Substitutions in a minibinder against a DsbD N-terminal domain-containing protein

The target was a thiol:disulfide interchange protein DsbD N-terminal domain-containing protein from a Candidatus Aminicenantes bacterium.

Target sequence: MKRCIFLFLFIFSISLSPFAEEDDVLRIEGSVSPKSLSRGQEGKIILKLTVQEGLTVNPQPSFSIEFSPCEAIIFSKEAFTDADLDIEILEEMGEEYLNLKDPVEIPFTVSPDAEKGKHLLEGKIKYFVCSKEEGWCLKSSSKFSVSVSISE

Starting binder, 91 residues: GLPLRAFPIVDGEDIILRVVPRADADAYWRRLSGAARRRIRRSERRVAEILSPEQRRRMYAKARELYERYAGQEDEPGELEIRFNAPFFAN

This is the structural model for those sequences.
């Protein structure tokens, strides 16, 4: 009786489960548009990014989103920066930070050889988070996954 | 909480702390070059010159808080690199 079985039990008991608390600094809500895709079709990963109040995610030294390899999914780059994703840079008191109010969209193409069905696409955001109020920055990362459905 | 060690590097106005579990600290230290070890030793002295004992205690307490919140809850707890603005803690 290991973690997988206990996780199933929690799913039935509590929809308010704290499964997302592991990512306190940066909460990631991912989806795919359109919800069903054909081979060779273009789609977008949509990430709603929520930064903990009082903190900023900064473009410097770096910000990147990367995906684990998935044979069914073709990305134009191995890693996407804030500039690649046209994320606006805001400035306050000489410090730059990312405007994450709007969802981030990452384009992809379904491989012409993709198998029909659901594919779990895993990703990671690497970022620097700063607290101006407390005078620190740290390097962090947050994992996420999205399901991509290929119907034809 | 998990026993921790911190290795400082002074970089301009900032203090960069590499925070690791104490159990890993000897291995971490042995992987460093001689130059890196000397820079850390100089940085330990420099931190004591620019921050009072109380200010240092606050910085290290914050480092533990950040480690426990952002590194110590992962499946494989590792090291955390934290950059502190030294003037913030000196004022």
């Amino acid at each position: 009786m290991k973690r997988c079985i206990f996780l199933f039990l929690f799913i039935f008991s509590i929809s308010l489960s704290p499964f997302a608390e592991e990512d306190d600094v940066l909460r990631i809500e991912g989806s795919v548009s359109p919800k069903s895709l054909s081979r060779g079709q273009e789609g977008k990963i949509i990430l709603k990014l929520t930064v903990q109040e009082g903190l900023t995610v900064n473009p410097q030294p770096s910000f990147s989103i990367e995906f684990s390899p998935c044979e069914a999914i073709i990305f134009s780059k191995e890693a996407f920066t804030d500039a690649d994703l046209d994320i606006e840079i805001l400035e306050e008191m000489g410090e730059e930070y990312l405007n994450l109010k709007d969802p981030v969209e990452i384009p992809f193409t379904v491989s012409p050889d993709a198998e029909k069905g659901k594919h779990l696409l895993e990703g990671k955001i690497k970022y620097f988070v700063c607290s101006k109020e407390e005078g620190w920055c740290l390097k962090s990362s947050s994992k996420f996954s999205v399901s991509v459905s290929i119907s034809e | 909480g998990l026993p921790l060690r911190a290795f400082p590097i002074v970089d301009g106005e900032d203090i960069i702390l590499r925070v690791v579990p104490r159990a890993d600290a000897d291995a971490y230290w042995r992987r460093l070059s001689g130059a890196a070890r000397r820079r850390i030793r100089r940085s330990e002295r420099r931190v004591a010159e620019i921050l009072s004992p109380e200010q240092r205690r606050r910085m290290y307490a914050k480092a533990r808080e950040l480690y426990e919140r952002y590194a110590g809850q992962e499946d494989e707890p590792g090291e955390l690199e934290i950059r502190f603005n030294a003037p913030f803690f000196a004022n």

The site comprised target strand residues 126–129 and 135–141, together with nearby loops. Binder helix 3 lay against target V25, W136 and L138, while binder strand 3 and the following loop made backbone hydrogen bonds with target C137 and G135. Below, residues belong to the binder unless marked as the target's. Every structure and outcome here was computed, and none was measured.

1. The starting design received R to E at position 22 and L to T at position 80. R22, in helix 1, had no stable target contact, and L80, in strand 3, grazed target L138 and K139. The predicted effect was positive, and this variant became the incumbent, the best design so far. E22 made no lasting contact and T80 only brushed target L138, but E81 and I82 now packed against target K139 and L138, respectively. The strand may have settled better, though neither substitution could be credited alone.

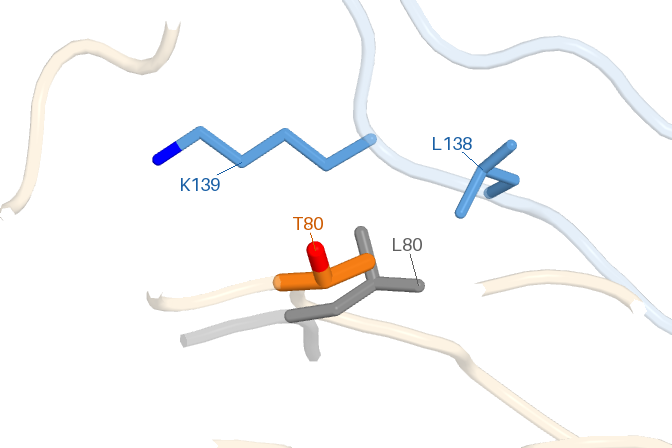
L to T at position 80 beside target L138 and K139, with the old side chain gray, the new one orange and target residues blue. In every panel, a dashed line is a polar contact in that particular model; the text follows the consensus of the predictions, so the two can differ.

2. F to K at position 84 replaced a strand 3 ring that rested on target W136. The predicted effect was strongly negative. The complex could not be modelled with confidence, so no new contacts could be assigned. A charged, flexible chain was probably a poor replacement for aromatic packing against tryptophan.

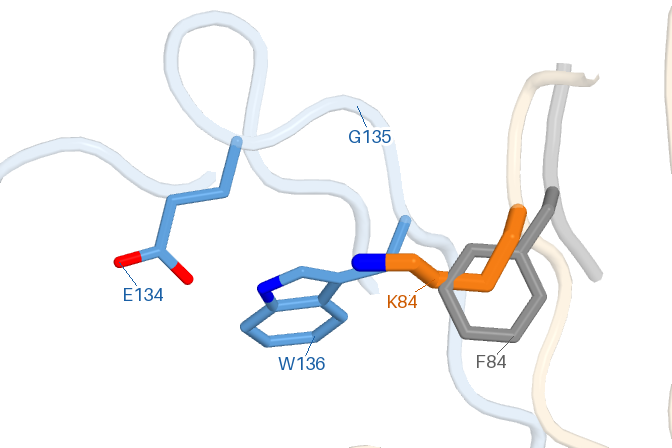
F to K at position 84, with target E134, G135 and W136.

3. E to A at position 74 changed a loop residue with no regular target partner. The substitution was expected to help and was kept. A74 lightly touched target K139 and S141, Q73 gained packing and a hydrogen bond with target V25, and D75 traded a salt bridge with target K124 for packing on target K139. Some other contacts lapsed, but a small, neutral residue perhaps let the loop fit better.

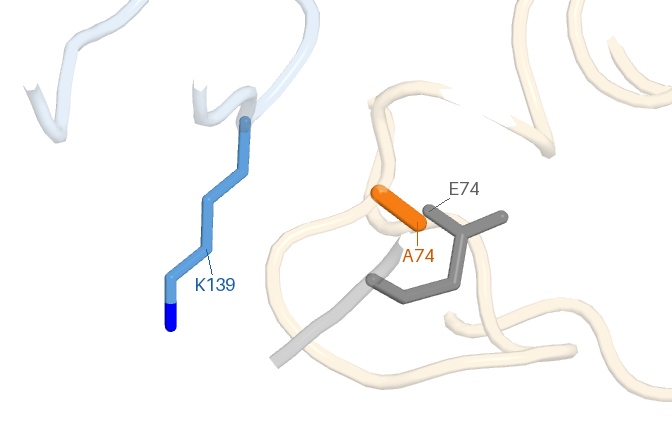
E to A at position 74 near target K139, with the old binder overlaid on the new pose.

4. This trial combined K to H at position 62 with R to V at position 83. K62, in helix 3, formed a salt bridge with target E134 and leaned on target W136, while R83 paired backbones with target C137. The pair was expected to hurt badly. V83 preserved the pairing, and H62 packed and hydrogen-bonded with target W136, but the salt bridge vanished and Q73 lost contacts with target V25 and S141. Either loss could have contributed.

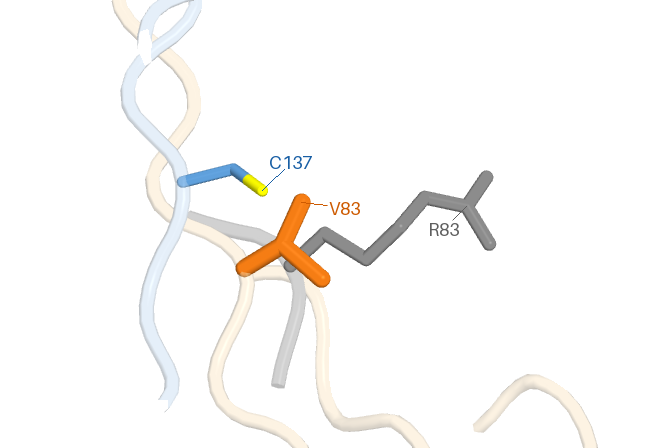
R to V at position 83, with target C137.

5. L to M at position 66 altered a helix 3 residue lying against target W136. The predicted effect was negative. M66 reached both target W136 and L138, and Q73 gained hydrogen bonds, but Y70 lost its bond to target Q52. The longer side chain may have disturbed its neighbor's fit.

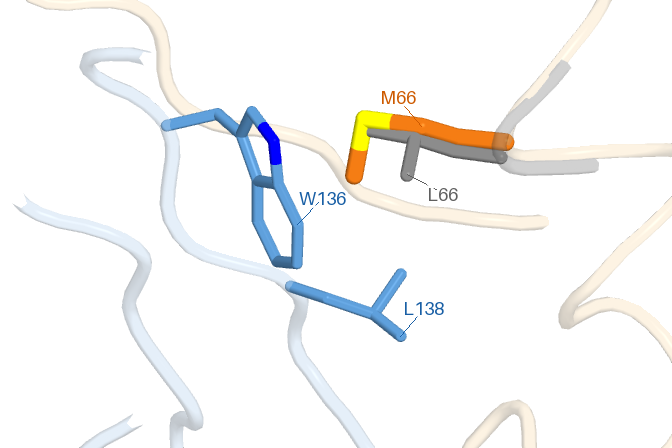
L to M at position 66, with target W136 and L138.

6. N to R at position 85 accompanied A to P at position 86. Loop residue N85 packed against target G135 and bonded to its backbone, whereas A86, in helix 4, had no persistent contact. The predicted effect was about neutral, so the incumbent stayed. R85 kept the backbone bond, formed a salt bridge with target E95 and packed on target C137, while P86 remained unengaged. The backbone bond plausibly mattered more than the side chain.

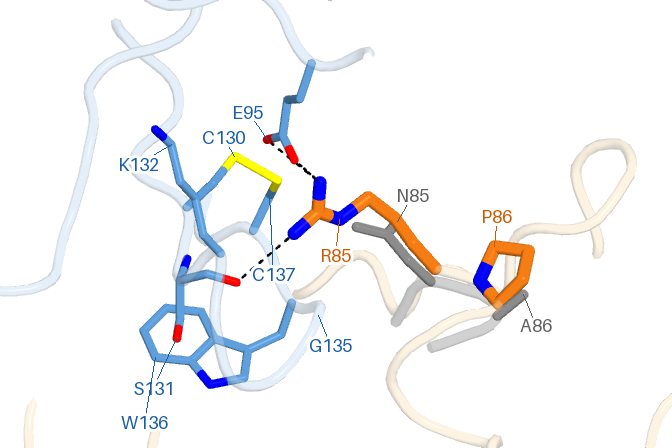
N to R at position 85 and A to P at position 86, near target E95, G135 and C137.

7. K to M at position 62 replaced the lysine that contacted target E134 and W136. This was expected to hurt. M62 merely skimmed both residues. Like histidine earlier, it made no salt bridge, suggesting that a positive charge was valuable here.

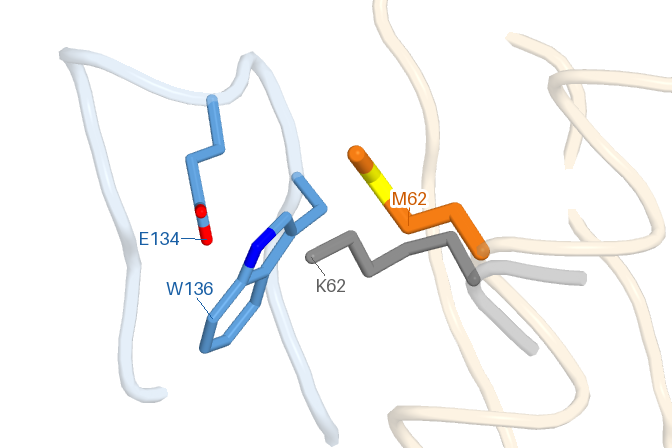
K to M at position 62, with target E134 and W136.

8. Helix 3 received L to N at position 66 and Y to F at position 70. L66 touched target W136, while Y70 packed against target V25 and L138 and hydrogen-bonded to target Q52. The predicted effect was sharply negative. N66 contacted target W136 and L138, and F70 extended its packing to target V129 and W136 but lacked the hydroxyl for the hydrogen bond. That loss, or a polar amide on a hydrophobic patch, may have been responsible.

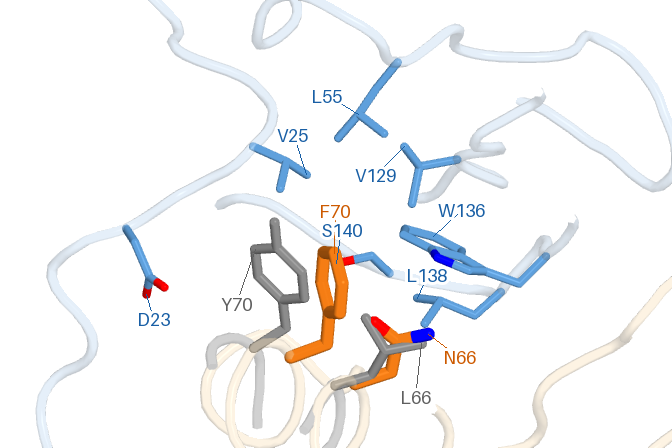
L to N at position 66 and Y to F at position 70, near target V25, V129, W136 and L138.

9. E to R at position 68, in helix 3, was paired with A to G at position 71, in the following loop. Neither original residue engaged the target consistently. Together, the substitutions were expected to hurt greatly. The new residues made no stable contacts either, yet Q73 lost its hold on target V25 and D75 its packing on target K139. The cause was presumably indirect, perhaps a looser loop or the reversed charge.

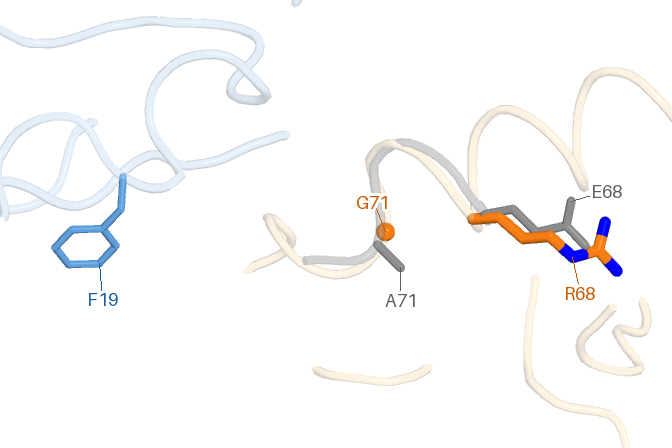
E to R at position 68 and A to G at position 71, with target F19.

10. E to V at position 79 changed a loop residue just before strand 3 that had no sustained target contact. The predicted effect was positive, and V79 joined the incumbent. Valine made no such contact either, so the contacts left the gain unexplained.

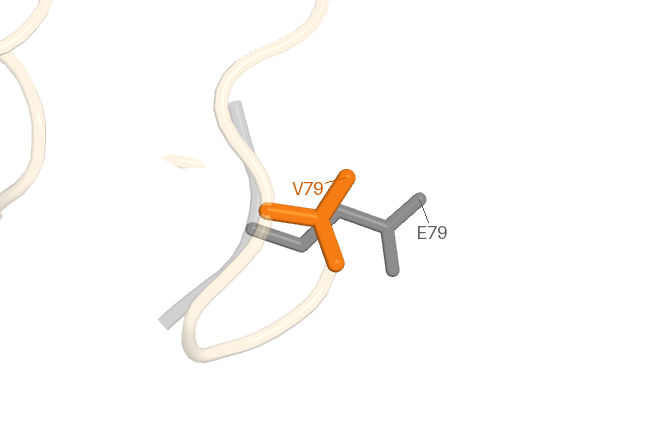
E to V at position 79, with no target residue near enough to draw.

11. Next came R to E at position 69 and Q to L at position 73. R69, in helix 3, formed a salt bridge with target D23. Loop residue Q73 packed against target V25 and S140, hydrogen-bonded to the latter and paired backbones with target S141. Little change was predicted, and neither substitution was kept. E69 disengaged, L73 retained the packing and backbone bond, and D75 switched its salt bridge from target K139 to target K124. The R69 salt bridge seemed dispensable, at least in this combination.

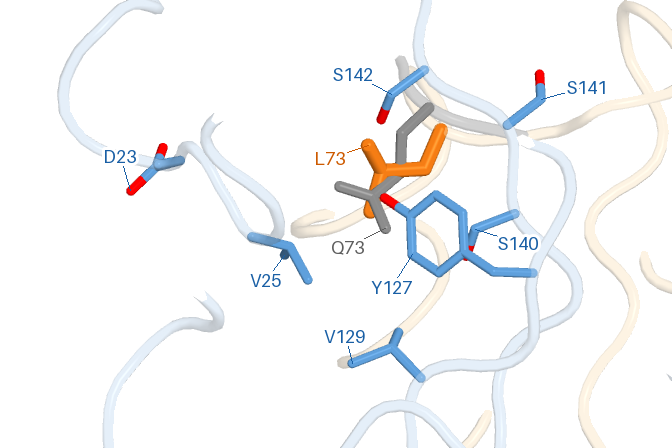
Q to L at position 73, near target V25, S140 and S141.

12. Q to R at position 73 replaced the same glutamine, which contacted target V25, S140 and S141. The substitution was expected to hurt. R73 gained a salt bridge with target D24 but left target S140, and D75 lost its salt bridge with target K139. The long, charged chain may have shifted the loop unfavorably.

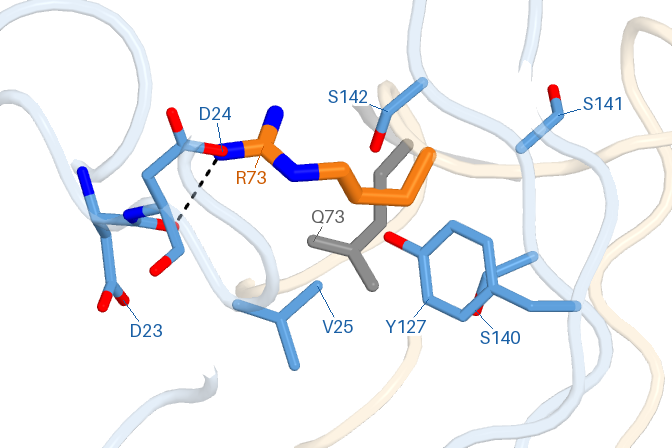
Q to R at position 73, near target D23, D24, V25 and S141.

13. A to S at position 74 added a hydroxyl to a loop residue that brushed target K139 and S141. The predicted effect was negligible, and alanine stayed. S74 made the same light contacts, suggesting that either small side chain fitted.

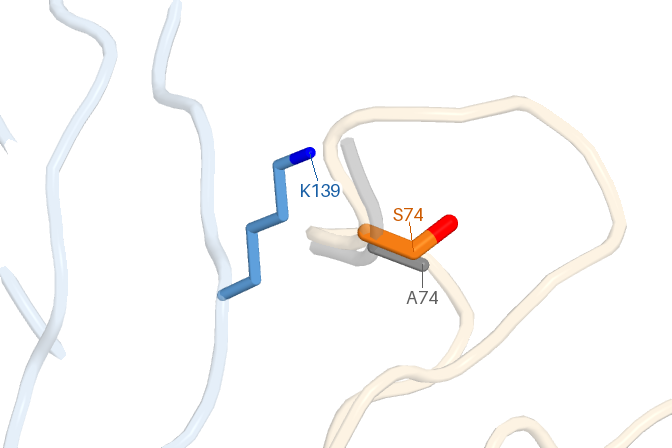
A to S at position 74, with target K139.

14. Q to I at position 73 came with R to Q at position 83. Q73 contacted target V25, S140 and S141, and R83 bonded to the backbone of target C137. The pair was expected neither to help nor to hurt, leaving the incumbent in place. I73 still packed against target V25 and S140, and both backbone bonds survived, which probably explained the tolerance.

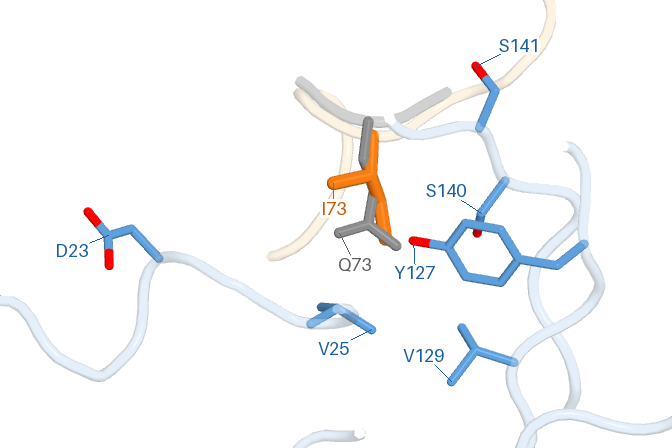
Q to I at position 73, near target V25, S140 and S141.

15. This trial joined Q to G at position 73 with I to L at position 82. Q73 lay against target V25 and S140, while I82, in strand 3, grazed target W136, C137 and L138. The predicted effect was negative. L82 packed on target L138, and G73 hydrogen-bonded to target S140 and S141 but offered no side chain to target V25. Lost packing or added flexibility could have been the cause, although L82 may have contributed.

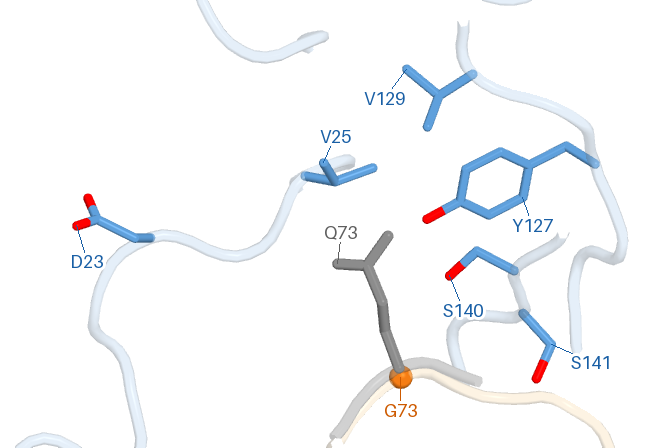
Q to G at position 73, near target V25, S140 and S141.

16. R to F at position 83 changed the strand residue paired with target C137. It was expected to hurt. F83 kept the backbone bond and packed against target F128 and C137, while N85 lost its packing on target G135. With contacts mostly gained, the reason remained unclear.

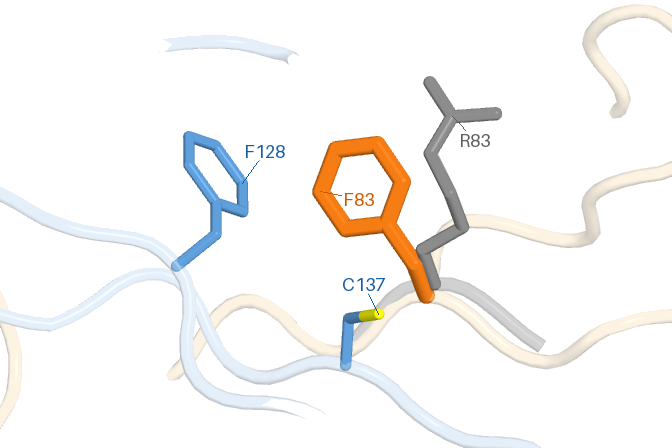
R to F at position 83, with target F128 and C137.

The best design was the incumbent from trial 10, predicted to be far better than the start, with a confidently modelled interface. It carried R to E at position 22, E to A at position 74, E to V at position 79 and L to T at position 80.

Final sequence: GLPLRAFPIVDGEDIILRVVPEADADAYWRRLSGAARRRIRRSERRVAEILSPEQRRRMYAKARELYERYAGQADEPGVTEIRFNAPFFAN

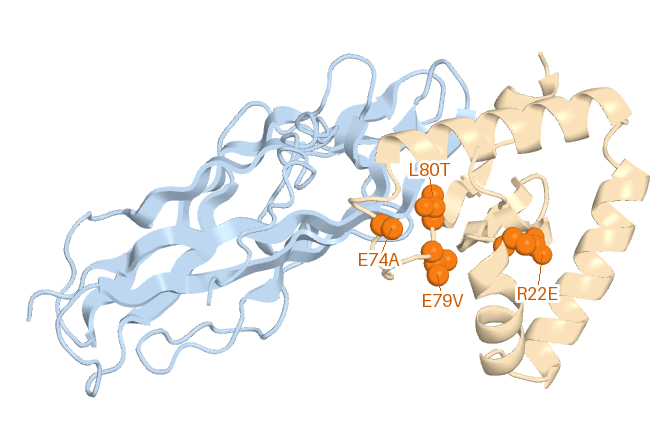
The final complex, with the target pale blue, the binder pale orange and side chains differing from the start as orange spheres.

Overall, the predictions favored a binder that covered target W136 with aromatic F84 and aliphatic L66, offered positively charged K62 to target E134, and used Y70 both to pack on target V25 and L138 and to hydrogen-bond with target Q52. Backbone bonds from positions 73, 81, 83 and 85 ran along target S141, K139, C137 and G135, and D75 added a salt bridge to target K139. In the loop, the predictions favored glutamine or a branched hydrophobic residue at 73, a small residue at 74 and valine over glutamate at 79. They disfavored lysine at 84, methionine at 62 or 66, arginine at 73, phenylalanine at 83, and the combinations that placed histidine at 62, asparagine at 66 or glycine at 71 or 73.